# Fitting a minibinder to HypA

The target is HypA from Chlorobiales, a maturation factor that helps deliver nickel to hydrogenases. The binding site spans a helix, neighbouring strands and loops bearing aromatic and charged side chains.

Target sequence: MSIAMSIVEIVTAKANEEHAEKINMIEIEIGSLAGVQREALEFCMESACKGTLADSAAVTIHELAALARCEECGYEFQPDFFFSRCSECGGFRVKIVQGKELKIRSINID

The starting binder has 81 residues, with three helices after an extended N-terminal tail: NHSHVDLSGLMLPPVLPRELVQLRKFAREATTAKHKRQLALTGRDFIAEVREIVRRSNLSAEERREVAYYLREFQAVVDAL

Predicted starting complex, target first:
């Protein structure tokens, strides 16, 4: 199932739960580790919204740089992968503190 | 009729093939007991997170089988540390 179709299903379900007549705007955040390119999602959302409550919705996409923190020494850096090695201490206990997910921040409904 | 509704959704599994390559590389680099423990802990957390994503997701049978294959591969690397 495409990411865009999943987003539309989720926002439609929420809008229906609120008894909305349409969705005017969908606010999305893409973390740099989410594996999704902004332009590709923009394109797919246009098609996915057709014939739904979101047919004419404005899609706003924010990009969020991923941030990793080494739990051994506290060094923070921008990771290329979930599995990262700290360049300061050489440790492998590194946590991704932001930017690993695609999130639906909010919708505007009527 | 709410004009603005706040949502937060957990959407995507990681790009699993890329991450498996990284984990295998790091398993070779983690030569001390300390480094092996660090990597194993990180690997176990990653596997748990992917399982939770899959549990919440509406994946096809084929997608579920693909994820299951990679989770077994990740688990094998972690178990060997």
């Amino acid at each position: 199932m495409s990411i865009a179709m999943s987003i539309v299903e989720i926002v439609t379900a929420k809008a229906n739960e609120e008894h909305a007549e349409k969705i005017n705007m969908i606010e999305i955040e893409i973390g740099s580790l989410a594996g999704v390119q902004r332009e590709a999602l923009e394109f797919c959302m246009e098609s996915a919204c057709k014939g739904t409550l979101a047919d004419s919705a404005a899609v706003t996409i924010h990009e969020l740089a991923a941030l990793a923190r080494c739990e051994e020494c506290g060094y923070e850096f921008q990771p290329d992968f979930f599995f990262s090695r700290c360049s300061e201490c050489g440790g492998f206990r590194v946590k991704i503190v932001q930017g690993k997910e695609l999130k639906i921040r909010s919708i505007n409904i009527d | 009729n709410h004009s603005h509704v706040d949502l937060s959704g957990l959407m995507l599994p990681p790009v699993l093939p890329r991450e498996l390559v990284q984990l295998r590389k790091f398993a070779r680099e983690a030569t001390t007991a300390k480094h092996k423990r660090q990597l194993a802990l990180t690997g176990r957390d990653f596997i748990a997170e992917v399982r939770e994503i899959v549990r919440r997701s509406n994946l096809s049978a084929e997608e579920r089988r693909e994820v299951a294959y990679y989770l077994r591969e990740f688990q094998a690397v972690v178990d060997a540390l």

All structures and binding changes here are computed predictions, not experimental observations. Each design modifies the baseline, the best binder so far.

## Design 1

If glutamate 19 is changed to tyrosine, predicted binding stays flat. In the binder's first helix, glutamate touches target Phe81, Phe82 and Phe83 and hydrogen-bonds to the backbone of the latter two. Tyrosine keeps only the packing with Phe82 and Phe83. New contacts from binder Met11 may compensate.

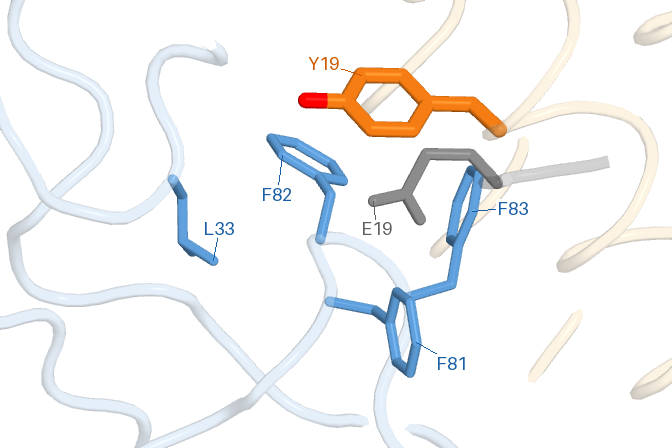
Glutamate 19 to tyrosine near target Phe81, Phe82 and Phe83, with the old side chain gray, the new one orange and target residues blue. Here and below, any dashes link polar atoms that lie close in one sampled model; the text goes by what most predictions agree on, which may be fewer bonds.

## Design 2

The threonine 42 to asparagine substitution, in the second helix, is predicted to be neutral. Both residues hydrogen-bond to target Arg93 and the Phe92 backbone. Asparagine also reaches the Val94 backbone but leaves Phe83, apparently an even trade.

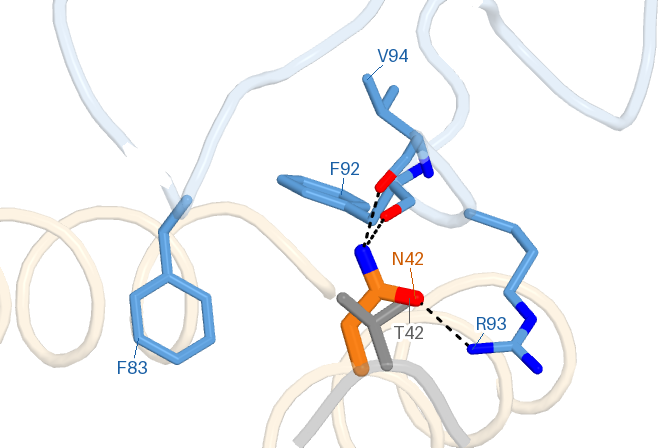
Threonine 42 to asparagine, with target Phe83, Phe92, Arg93 and Val94.

## Design 3

Judged against the baseline, serine 3 to asparagine leaves computed binding unchanged. This tail residue adds some packing with target Ile109 and keeps its backbone hydrogen bond there, which needs no particular side chain.

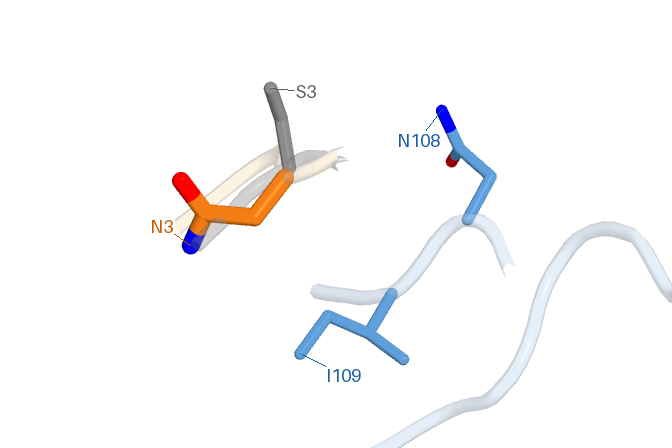
Serine 3 to asparagine beside target Asn108 and Ile109.

## Design 4

With phenylalanine 26 to leucine and arginine 28 to lysine, both in the first helix, the binder is predicted to grip more tightly. Leucine retains contact with target Phe83, Ser84 and Phe92 but gives up Arg85; neither residue at 28 steadily touches the target. Binder Gln22 now engages Phe83, and binder Glu29 meets Phe92.

The smaller leucine may let its neighbours settle closer, although neither substitution is tested alone. Both enter the baseline.

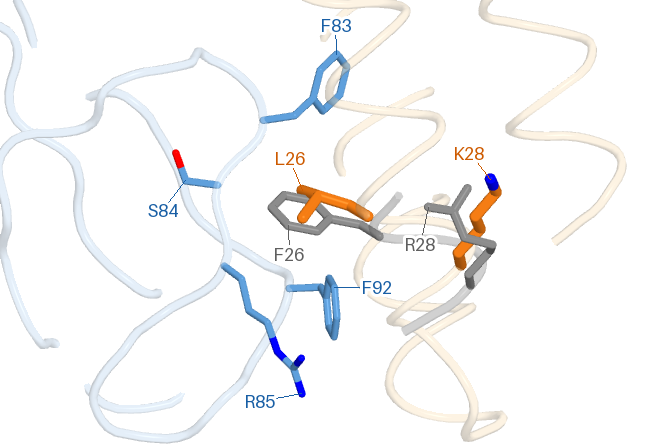
Phenylalanine 26 to leucine and arginine 28 to lysine, with target Phe83, Ser84, Arg85 and Phe92.

## Design 5

Basically, asparagine 1 to leucine moves predicted binding nowhere. Leucine rests against target Ile109, which asparagine only grazed. The pose shifts, and the tail exchanges backbone bonds to target Ile107 and Ile109 for pairing with Ile104, suggesting comparable ways to lie along this strand.

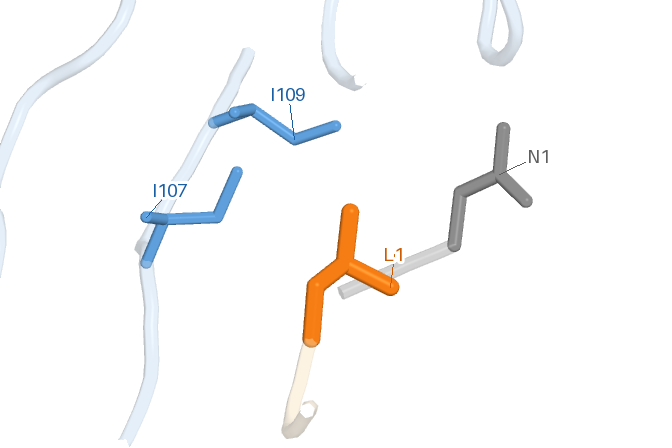
Asparagine 1 to leucine near target Ile107 and Ile109, with the old binder overlaid on the new pose.

## Design 6

If leucine 41 becomes glutamate and threonine 42 becomes serine, expected binding holds steady. Glutamate replaces leucine's packing against target Arg93 with a salt bridge, while binder Asp45 switches from Arg93 to target Lys95. Serine keeps the Phe83 contact and the bond to the Phe92 backbone but loses the bond to Arg93. The polar network seems merely rearranged.

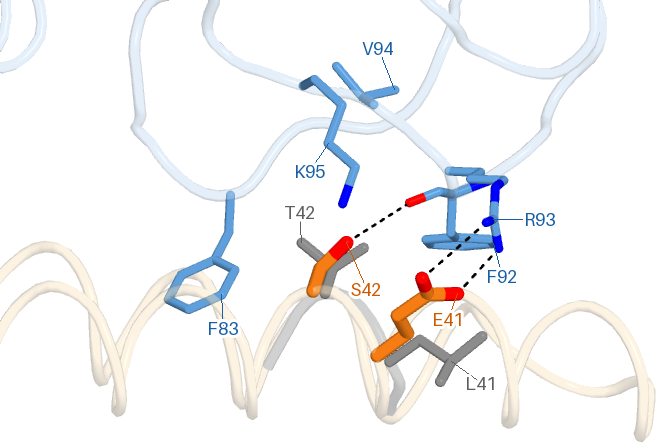
Leucine 41 to glutamate and threonine 42 to serine, with target Phe83, Phe92, Arg93 and Lys95.

## Design 7

Pairing histidine 2 to asparagine with alanine 33 to lysine is neutral for modelled binding. The tail's hydrogen bond to target Asp110 gives way to glancing contacts, so it probably contributes little. Position 33, in the second helix, has no lasting target contact either way.

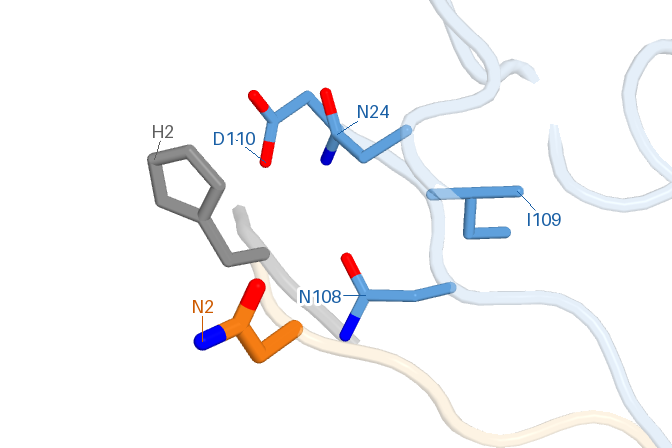
Histidine 2 to asparagine near target Asn24, Asn108, Ile109 and Asp110.

## Design 8

Relative to the baseline, glycine 43 to isoleucine brings no predicted change in binding. Despite its bulk, isoleucine only brushes target Phe83 from the second helix, as glycine did. The pose shifts, with the tail again pairing with target Ile104.

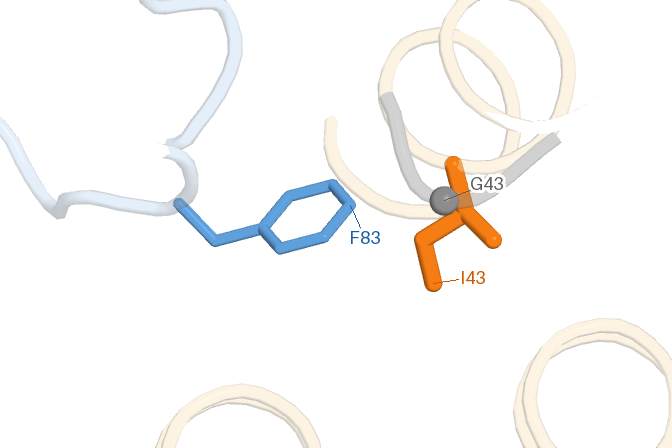
Glycine 43 to isoleucine beside target Phe83.

## Design 9

Phenylalanine 46 to lysine gives a binder predicted to be far weaker than the baseline. The ring in the second helix nestles against target Phe82 and Phe83, whereas lysine touches Phe81 instead. The pose shifts, and binder Arg18 loses its hold on Phe81 and the Asp80 backbone. A flexible, charged side chain is probably a poor replacement within this aromatic cluster.

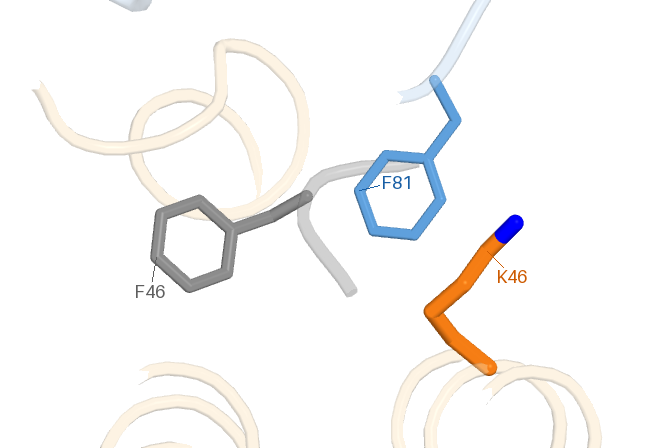
Phenylalanine 46 to lysine near target Phe81, with the old binder overlaid on the new pose.

## Design 10

In essence, valine 5 to leucine leaves predicted binding where it is. This tail residue stays against target Lys14, exchanges Ile109 for Val11 and Ile104, and moves its backbone bond from Ile107 to Ile104. Either hydrophobic side chain appears to suit this groove between helix and strand.

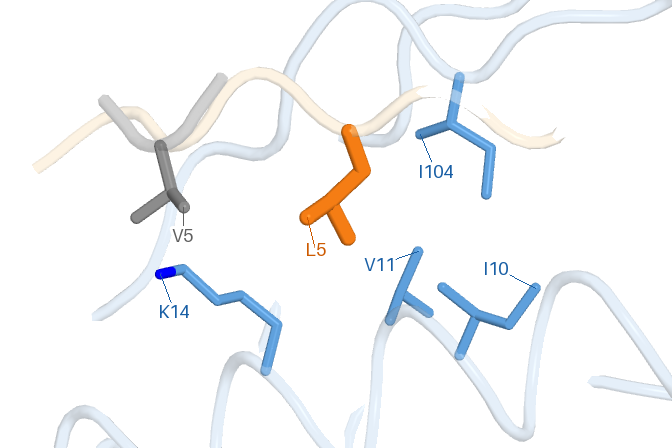
Valine 5 to leucine among target Ile10, Val11, Lys14 and Ile104, with the old binder overlaid on the new pose.

## Design 11

If glutamate 29 is changed to glutamine, computed binding stays level. Late in the first helix, a salt bridge to target Arg85 becomes a hydrogen bond, while contact with Phe92 persists. The negative charge seems dispensable.

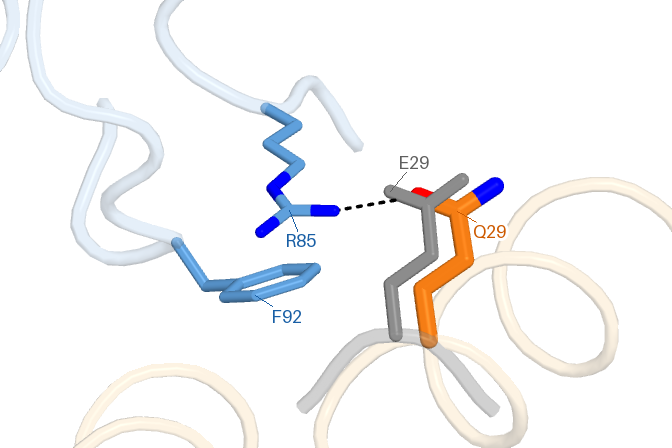
Glutamate 29 to glutamine, with target Arg85 and Phe92.

## Design 12

The proline 14 to isoleucine substitution is predicted to help binding, and it joins the baseline. Proline has no steady target contact in the preceding baseline, while isoleucine lies against target Gly35. The pose shifts: binder Val5 pairs with target Ile104, and binder Leu7 reaches target Ile7.

Similar tail movements bring no predicted gain in designs 5 and 8, so the benefit more plausibly arises locally. Isoleucine can cover the backbone that glycine leaves exposed, and removing proline may relax the binder's first helix.

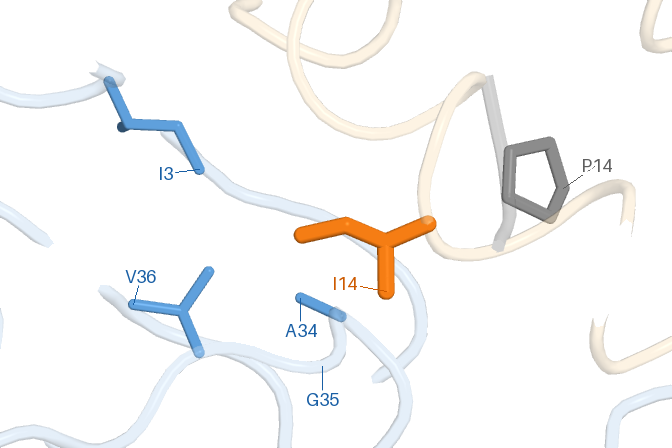
Proline 14 to isoleucine near target Ile3, Ala34, Gly35 and Val36, with the old binder overlaid on the new pose.

## Design 13

Measured against this baseline, leucine 41 to aspartate has no predicted effect on binding. Aspartate keeps leucine's contact with target Arg93 and adds a salt bridge. As with glutamate in design 6, the cost of stripping water from the charges may cancel their attraction.

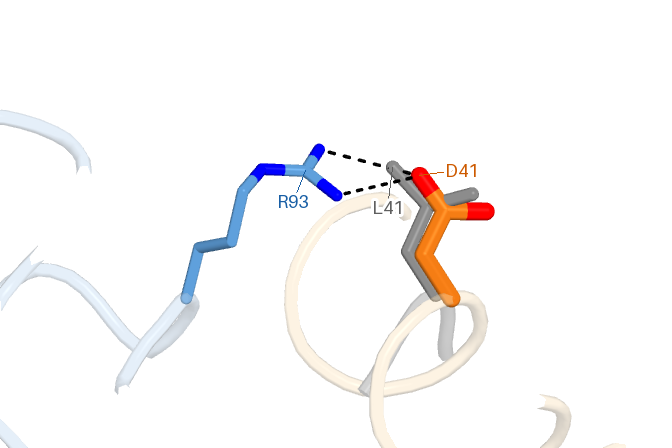
Leucine 41 to aspartate beside target Arg93.

## Design 14

With glutamate 29 to lysine and glutamate 49 to alanine, the binder is expected to be on par with the baseline. Lysine still touches target Phe92 but forfeits the Arg85 salt bridge. Alanine, in the second helix, removes both a salt bridge to target Lys100 and a possible repulsion from Glu101. Neither bridge looks essential, though opposing effects could be hidden.

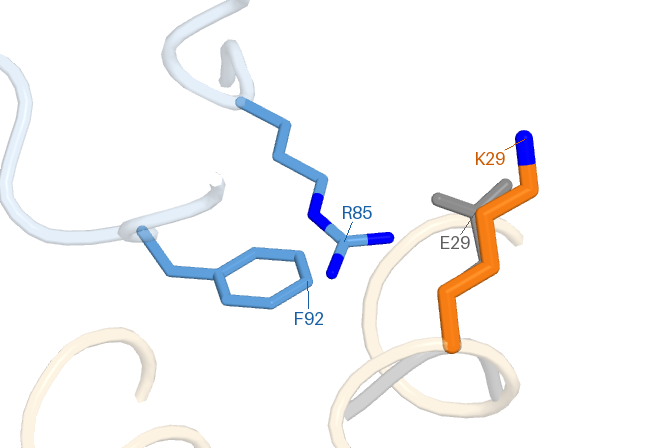
Glutamate 29 to lysine, with target Arg85 and Phe92.

## Design 15

Put simply, arginine 18 to alanine pushes predicted binding downward. From the first helix, arginine lies against target Phe81 and hydrogen-bonds to the Leu33 backbone. Alanine loses that bond and scarcely reaches the ring, which likely explains the drop despite a new contact between binder Met11 and target Gly35.

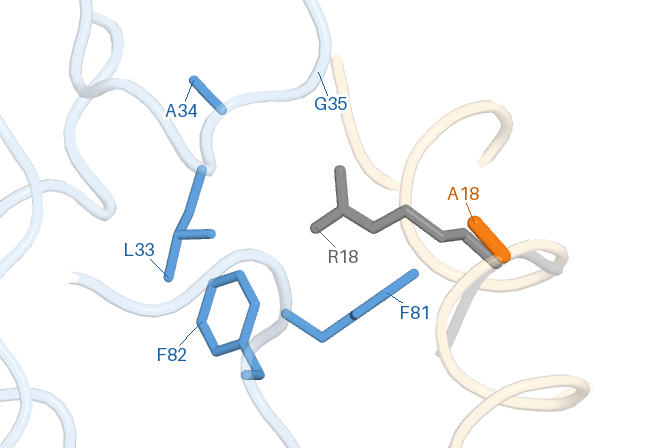
Arginine 18 to alanine, with target Leu33, Phe81 and Phe82.

## Design 16

If glycine 43 becomes glutamine and phenylalanine 46 becomes tyrosine, predicted binding stays about the same. Glutamine makes fuller contact with target Phe83, and tyrosine preserves the packing with Phe82 and Phe83, consistent with position 46 favouring a ring. Binder Met11 replaces Ile14 against target Gly35, so that particular Ile14 contact may be replaceable.

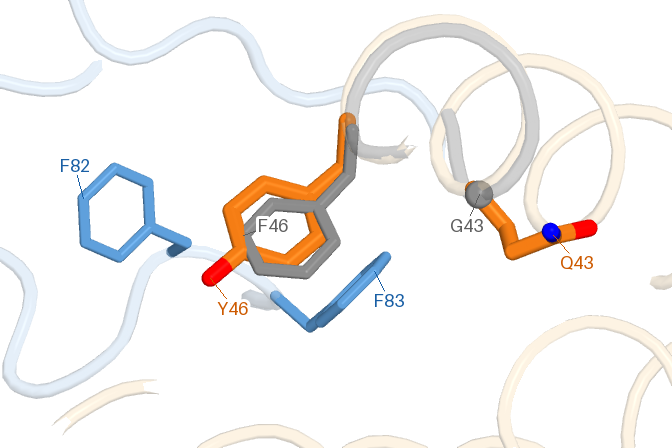
Glycine 43 to glutamine and phenylalanine 46 to tyrosine beside target Phe82 and Phe83.

## What HypA wants from a binder

The best design overall is design 12, which carries phenylalanine 26 to leucine, arginine 28 to lysine and proline 14 to isoleucine. It is predicted to bind better than the starting design, with a confidently modelled interface.

Final sequence: NHSHVDLSGLMLPIVLPRELVQLRKLAKEATTAKHKRQLALTGRDFIAEVREIVRRSNLSAEERREVAYYLREFQAVVDAL

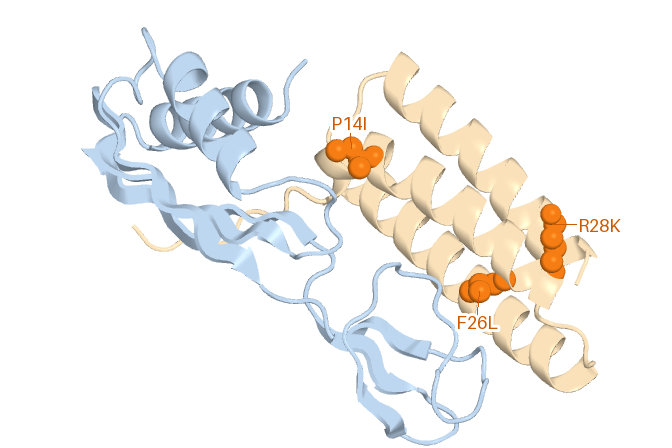
The final complex, with the target pale blue, the binder pale orange and side chains that differ from the start as orange spheres.

The predictions favour covering the target's Phe81, Phe82, Phe83 and Phe92. On the binder, they prefer an aromatic ring at 46, arginine's length and hydrogen bonding at 18, isoleucine over proline at 14, and leucine at 26 together with lysine at 28. Binder Leu7 and Met11 supply hydrophobic packing around target Leu102, while Leu23, Leu39 and Phe74 help cover Phe83 and Phe92, though none of these binder residues is varied.

The tail tolerates different backbone pairings along the target strand, and positions 19, 29, 41, 42 and 43 accept the alternatives tried. Extra salt bridges to target Arg93 bring no predicted gain. The changes to avoid, by these predictions, are trimming binder Arg18 to alanine and, above all, replacing the ring at 46 with lysine.